# Side chains at the interface of a VapC minibinder

The target was a bacterial VapC family toxin from a type II toxin-antitoxin system.

Target sequence: MTTVLLDTHTVLWFWWDDPQLSPGAKAVICDPQVRKLVSLVTPWEVAIKVSRNKLDIGSPYARFFPQHMVRTFFEWLIPTEAHFCRLVALPFHHRDPFDRLLVAQALAENIPLVSGDAAFDPYGVPRIW

Starting minibinder: NRLARAIKVIIKLLEDVVKEVGPDSSLGKFAQAYIDEIRRDPSVVRELYRKANEAAFYYELAAEALLQ

The two are predicted to dock like this:
């Protein structure tokens, strides 16, 4: 069974049908045999951006994530102690604490990250795009 | 039976998604791929039904704890 972790942009671009989502990422997300995980980092980052008027999601925040998650069968990935232990050991290739936790989760779970951001590559996490 | 009912619920949900967003959109293609999979192997519906319920319930608890 293949399991992947989606980064924030991948999730949003998929739900918005944004052409920035690569064909490779779309193929993985649309495959019913692939298990798709979304970190709680994603709704946290989105909430901060919406609260600061840096992102318009076109609807009230309260229903955005439940509505889309239910319809796409994505599963939540909740941070665990193992994820935080990996985060403590990460080199500082990024300053963004959300991206660092996402990488730590992917490495700890031994799963690839679906992301268009090559800045993740120095961590050695497998990346699908 | 219970599986047959779950199949009808999930298929209806996915068909409504296709109607709402259009069959050519990413989500429409996603929904159609899942409809096709359920028709090929209806037993997958148990897992899909569980995922849908858990996504809504667990997010509400976790989001209140982390995002407030």
């Amino acid at each position: 069974m293949t399991t992947v972790l989606l980064d924030t942009h991948t999730v949003l671009w998929f739900w918005w049908d944004d052409p920035q989502l690569s064909p490779g990422a779309k193929a993985v997300i649309c495959d019913p045999q692939v298990r798709k995980l979304v970190s709680l980092v994603t709704p946290w980052e989105v909430a901060i951006k919406v609260s600061r008027n840096k992102l318009d999601i076109g609807s009230p925040y309260a229903r955005f994530f439940p509505q889309h998650m239910v319809r796409t069968f994505f599963e939540w990935l909740i941070p665990t102690e193992a994820h935080f232990c990996r985060l403590v050991a990460l080199p500082f290739h990024h300053r963004d604490p959300f991206d660092r936790l996402l990488v730590a989760q992917a490495l700890a779970e031994n799963i690839p990250l679906v992301s268009g951001d090559a800045a993740f590559d120095p961590y050695g996490v497998p990346r699908i795009w | 039976n219970r599986l047959a009912r779950a199949i009808k619920v999930i298929i209806k949900l996915l068909e409504d998604v296709v109607k709402e967003v259009g069959p050519d959109s990413s989500l429409g293609k996603f929904a159609q791929a899942y409809i096709d999979e359920i028709r090929r192997d209806p037993s997958v519906v148990r897992e899909l039904y569980r995922k849908a319920n858990e996504a809504a319930f667990y997010y509400e608890l976790a989001a209140e704890a982390l995002l407030q």

Nothing here was measured: the structures were predicted, and each outcome came from comparing how a model rated the interfaces.

## Near the target's D17, R71 and Y61

We began with S26→T in the binder's helix 2, and by the model the design was about as likely to bind as before. Serine had touched the target's F14, D17 and K26 and hydrogen-bonded to D17. Threonine kept that bonding and still rested against F14 and K26, so it did much the same job. The starting design remained the current lead.

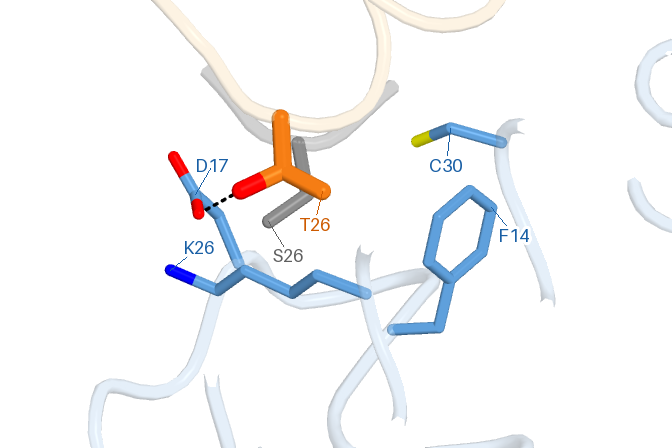
S26→T beside the target's F14, D17 and K26, with the old side chain gray, the new one orange and target residues blue. Here and below, any dashes link polar atoms that lie close in one sampled model; the text goes by what most predictions agree on, which may be fewer bonds.

Next came V21→K in helix 1, which also left the predicted chance of binding about level. Valine only grazed the target's R71, and so did lysine, perhaps too lightly for the added charge to matter. The substitution was set aside.

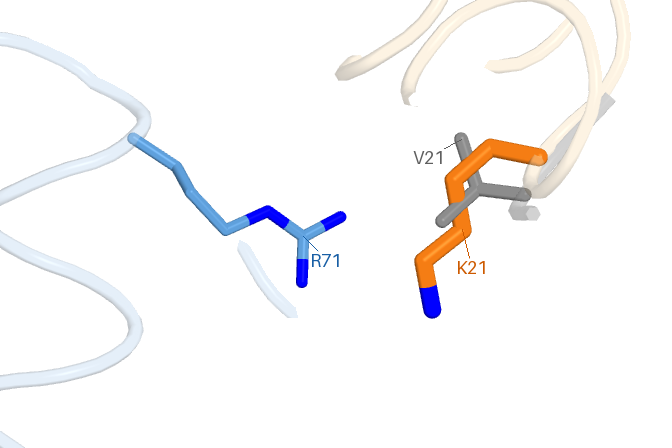
V21→K near the target's R71.

The third step, L13→I/Y59→L, made binding less likely in the model. Neither residue at binder position 13 met the target steadily. In helix 3, however, Y59 had lain against the target's P43, F65, P66 and W76 and hydrogen-bonded to its Y61. Leucine, shorter and without a hydroxyl, lost both P43 and Y61. That seemed the likelier cause, though the substitutions were not tested apart.

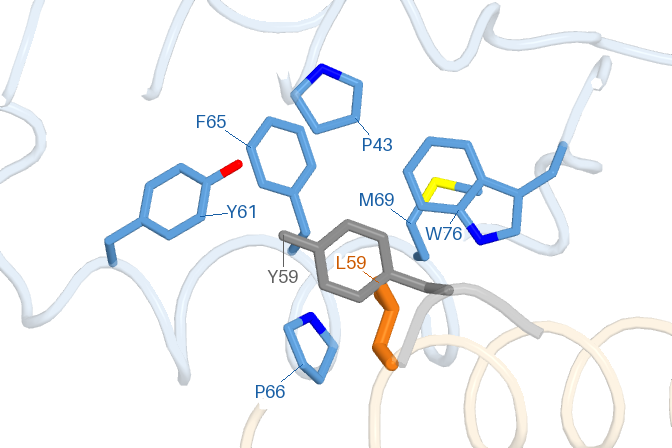
Y59→L among the target's P43, Y61, F65, P66 and W76.

## Helix 2 and its neighbours

With A33→F, the model found the design less likely to bind. Alanine had just brushed the target's C30 and P32, and with phenylalanine there the binder could not be placed reliably. Light contact can mean a narrow gap, and this one may have had room for a methyl group but not a ring.

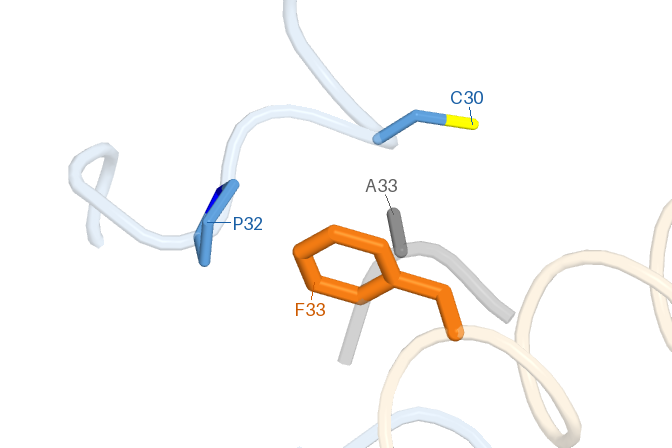
A33→F facing the target's C30 and P32.

Then came A33→W/K51→V, and predicted binding became far less likely. Again the model gave no trustworthy arrangement. Tryptophan brought still more bulk to position 33, while valine removed a helix 3 lysine that had leaned on the target's F73 and formed a salt bridge with its E75. Either could have done the damage.

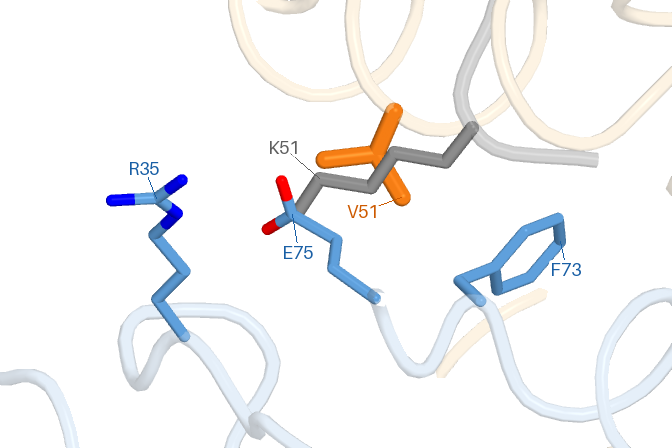
K51→V laid onto the earlier design's pose, near the target's R35, F73 and E75.

A33→E, on its own, was far less likely to bind by the model. There was no dependable complex to inspect, but a charged group would be costly to bury beside the target's largely nonpolar C30 and P32. Every replacement tried here was larger than alanine, so lack of space was the simplest shared explanation.

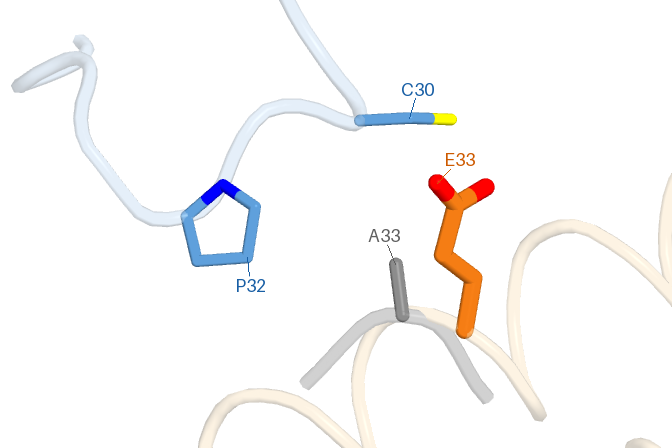
A33→E laid onto the earlier design's pose, beside the target's C30 and P32.

The following step, Y34→A/L48→A, sharply lowered the modelled chance of binding. Both binder residues had pressed against the target's F73, and Y34 had also touched its P32 and hydrogen-bonded to its K36. With alanines, the binder's position became uncertain. Trimming both probably stripped much of the hydrophobic cover from F73, though their shares could not be separated.

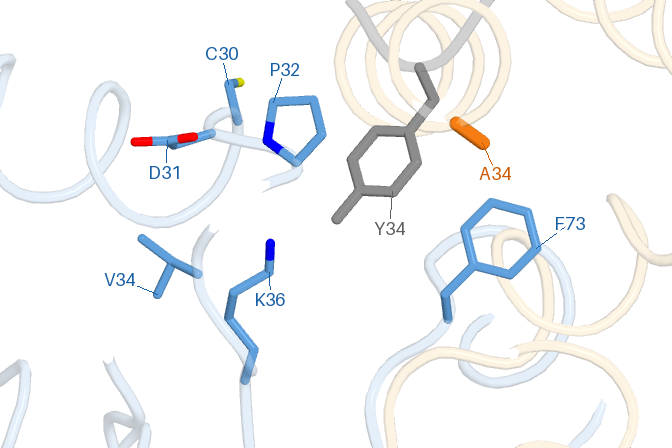
Y34→A laid onto the earlier design's pose, with the target's P32, K36 and F73.

The next pair was L13→M/F30→L, which the model judged more likely to bind, and it became the current lead. In helix 1, the long, flexible methionine reached the target's R71 and F73, where leucine had made no steady contact. In helix 2, L30 kept the target's F14, C30 and T72 but gave up I29 and F73. One helix thus took over a contact with F73 from another. The gain could have come from methionine's reach, an easier fit for leucine, or both.

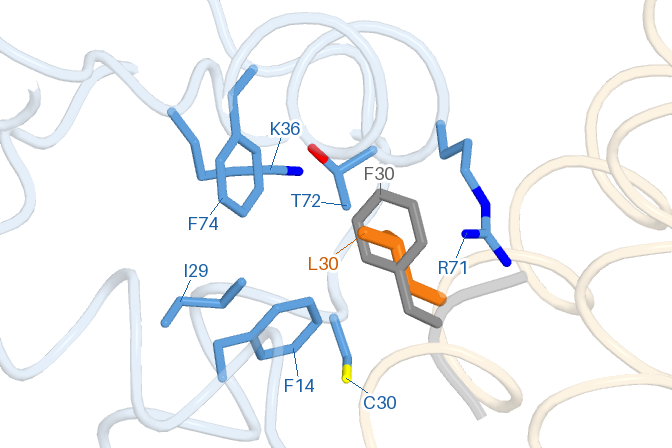
F30→L among the target's F14, I29, C30 and T72.

On this background S26→T was tried again, and now it made binding more likely in the model. Threonine gave up serine's side-chain hydrogen bonds to the target's D17 and K26 for one to the backbone of its F14, while keeping the backbone bond to D17. The binder's neighbouring L27 also settled against the target's F14 and W15. T26 joined the current lead, and its earlier neutral result suggested that its value depended on the surrounding side chains.

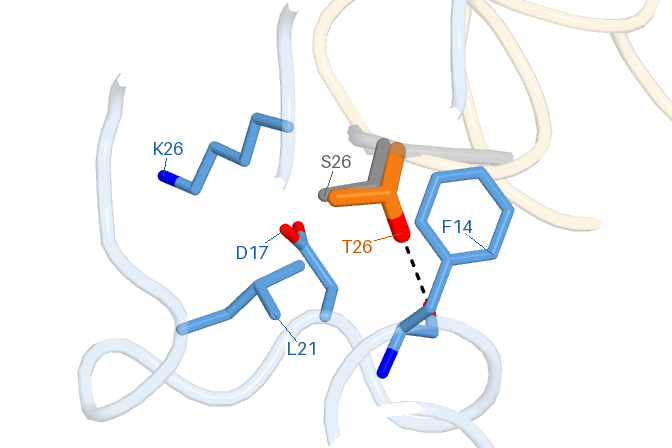
S26→T with the target's F14, D17, L21 and K26.

## Helix 3 and the target strand at E75 and W76

K51→A left the design far less likely to bind, by the model. Lysine had done two jobs, laying its hydrocarbon stem against the target's F73 and pairing its charge with the target's E75. Alanine still touched E75 but did neither job. Farther away, the binder's M13 lost the target's R71 and its T26 lost the bond to F14, so K51 may have helped seat the whole binder.

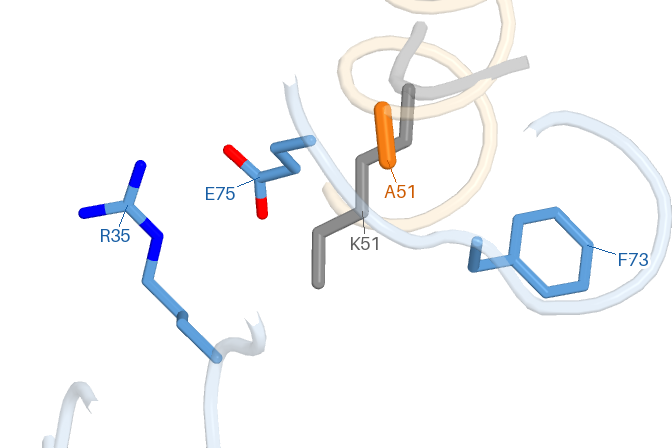
K51→A beside the target's R35, F73 and E75.

After V21→K/Y58→I, the predicted likelihood of binding rose, and both were carried into the current lead. The binder's Y58 had by then touched only the target's I78, whereas the compact, branched isoleucine met both W76 and I78. The binder's I10 also reached the target's F73. K21 sat near the target's like-charged R71, hardly an obvious benefit, and had been neutral earlier. That pointed toward I58 without proving it responsible.

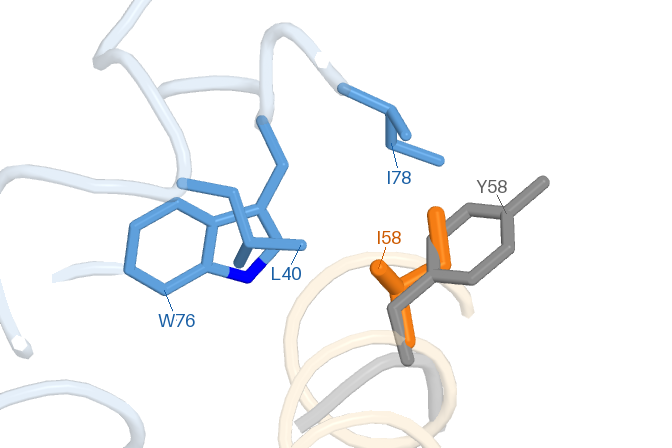
Y58→I near the target's L40, W76 and I78.

K51→R made no appreciable difference to the modelled chance of binding. Arginine preserved the contact with the target's F73 and the salt bridge to its E75, although it came near the target's positive R35. A long, positive side chain seemed to be what counted. The current lead kept lysine.

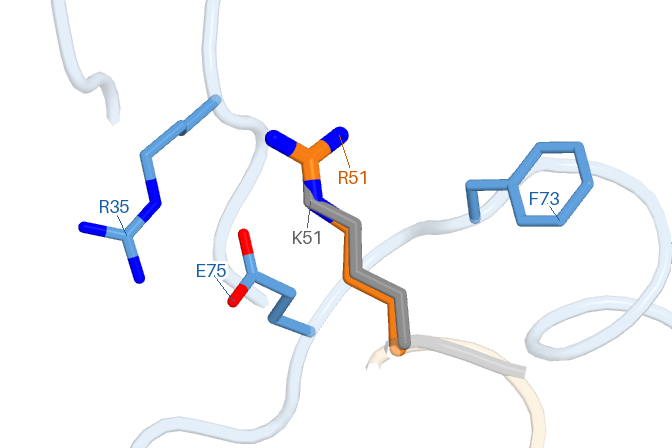
K51→R with the target's R35, F73 and E75.

## Around the target's F14 and F73

With T26→P/L48→A, binding was far less likely according to the model, which could not settle on a placement. Proline has neither a hydroxyl nor a backbone NH, so it probably could not reproduce threonine's hydrogen bonds to the target's F14 and D17. Alanine also removed a leucine that had covered the target's F73, so neither substitution could be blamed alone.

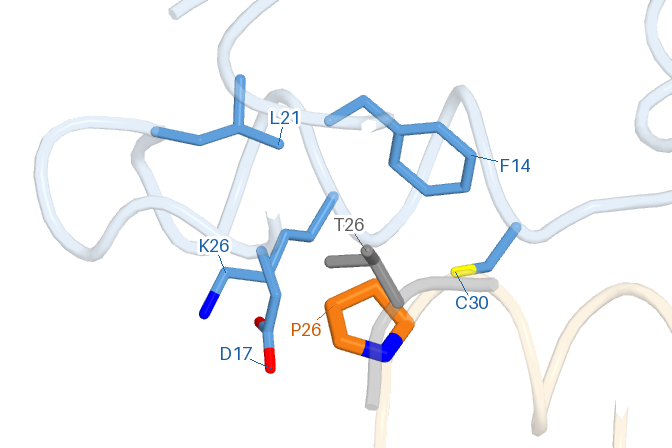
T26→P near the target's F14, D17 and K26.

The step M13→I/T26→S lowered the predicted chance of binding. Isoleucine failed to hold methionine's contacts with the target's R71 and F73. Serine bonded to the target's D17 but lost the link to the backbone of its F14. Both losses plausibly contributed, since each undid a contact that had accompanied an earlier gain.

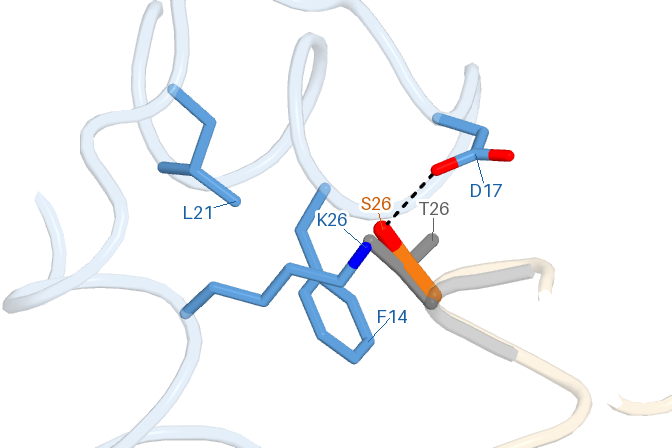
T26→S beside the target's F14, D17 and K26.

For L30→H/E37→Q, the model's verdict was less likely to bind. Histidine kept leucine's partners, added the target's I29 and hydrogen-bonded to the backbone of its T72. Glutamine, however, only skimmed the target's P32 and Q33, where glutamate had made a close contact and a hydrogen bond. The binder's K51 also slipped off the target's F73. Those losses, or the cost of burying a polar ring, may have outweighed the additions.

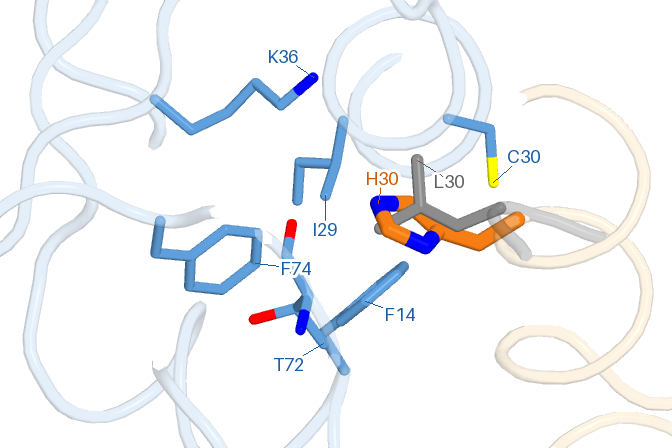
L30→H among the target's F14, I29, C30 and T72.

T26→P/L30→F produced a steep fall in the modelled likelihood of binding. Proline touched only the target's D17 and made no hydrogen bonds to it, and the binder's L27 lost the target's W15. Phenylalanine kept leucine's partners and regained the target's I29. The contacts therefore cast more suspicion on proline, although it was never tested alone.

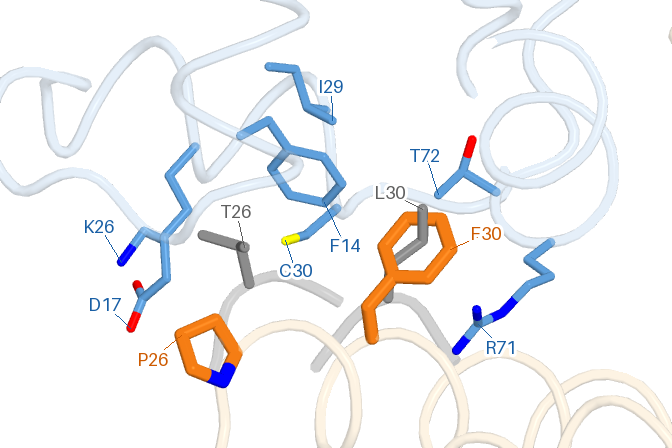
T26→P/L30→F with the target's F14, D17, I29, C30 and T72.

K51→E/Y59→I was, by the model, far less likely to bind. No reliable complex emerged, so only the old contacts offered clues. Glutamate would put a negative charge opposite the target's E75, turning attraction into repulsion. Isoleucine probably could not span the target's P43, F65, P66 and W76 as tyrosine had.

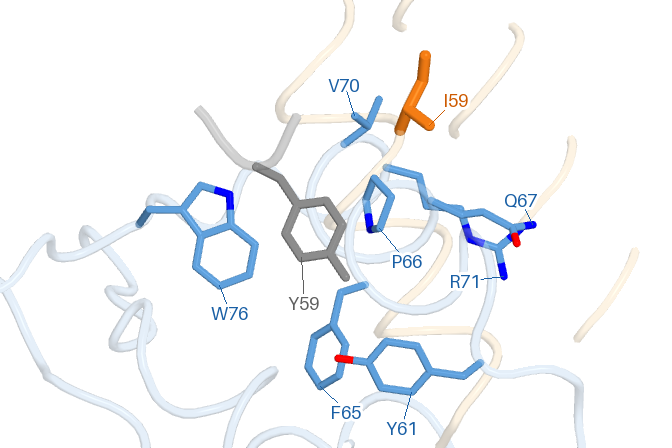
Y59→I laid onto the earlier design's pose, near the target's Y61, F65, P66 and W76.

## The interface as a whole

The best design overall carried L13→M/V21→K/S26→T/F30→L/Y58→I. The model predicted its interface with confidence and found it far more likely to bind than the starting design.

Final sequence: NRLARAIKVIIKMLEDVVKEKGPDSTLGKLAQAYIDEIRRDPSVVRELYRKANEAAFIYELAAEALLQ

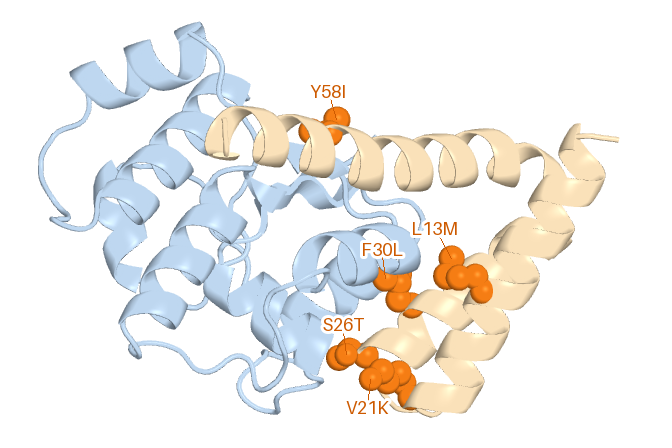
The final complex, with the target pale blue, the binder pale orange and the side chains that differ from the start as orange spheres.

So what did this target want from a binder? The predictions favored a hydrophobic enclosure around the target's F73, built from the binder's I10, M13, L14, Y34, L48, A52 and the stem of K51. At binder position 51 they favored a long, positive side chain, lysine or arginine, that could also pair with the target's E75.

In helix 2, they favored threonine at 26 to bond with the backbone of the target's F14, once leucine at 30 and methionine in helix 1 were in place, and a small alanine at 33. In helix 3, the preferred design set a branched hydrophobic residue at 58 against the target's W76 and I78, and kept a broad aromatic one at 59.

The clearest things to avoid in the binder were bulk or negative charge at 33 and loss of the long, positive side chain at 51. On the evidence of paired substitutions only, the predictions also disfavored proline at 26, isoleucine at 13, histidine at 30 with glutamine at 37, alanines at 34 and 48, and smaller aliphatic residues at 59.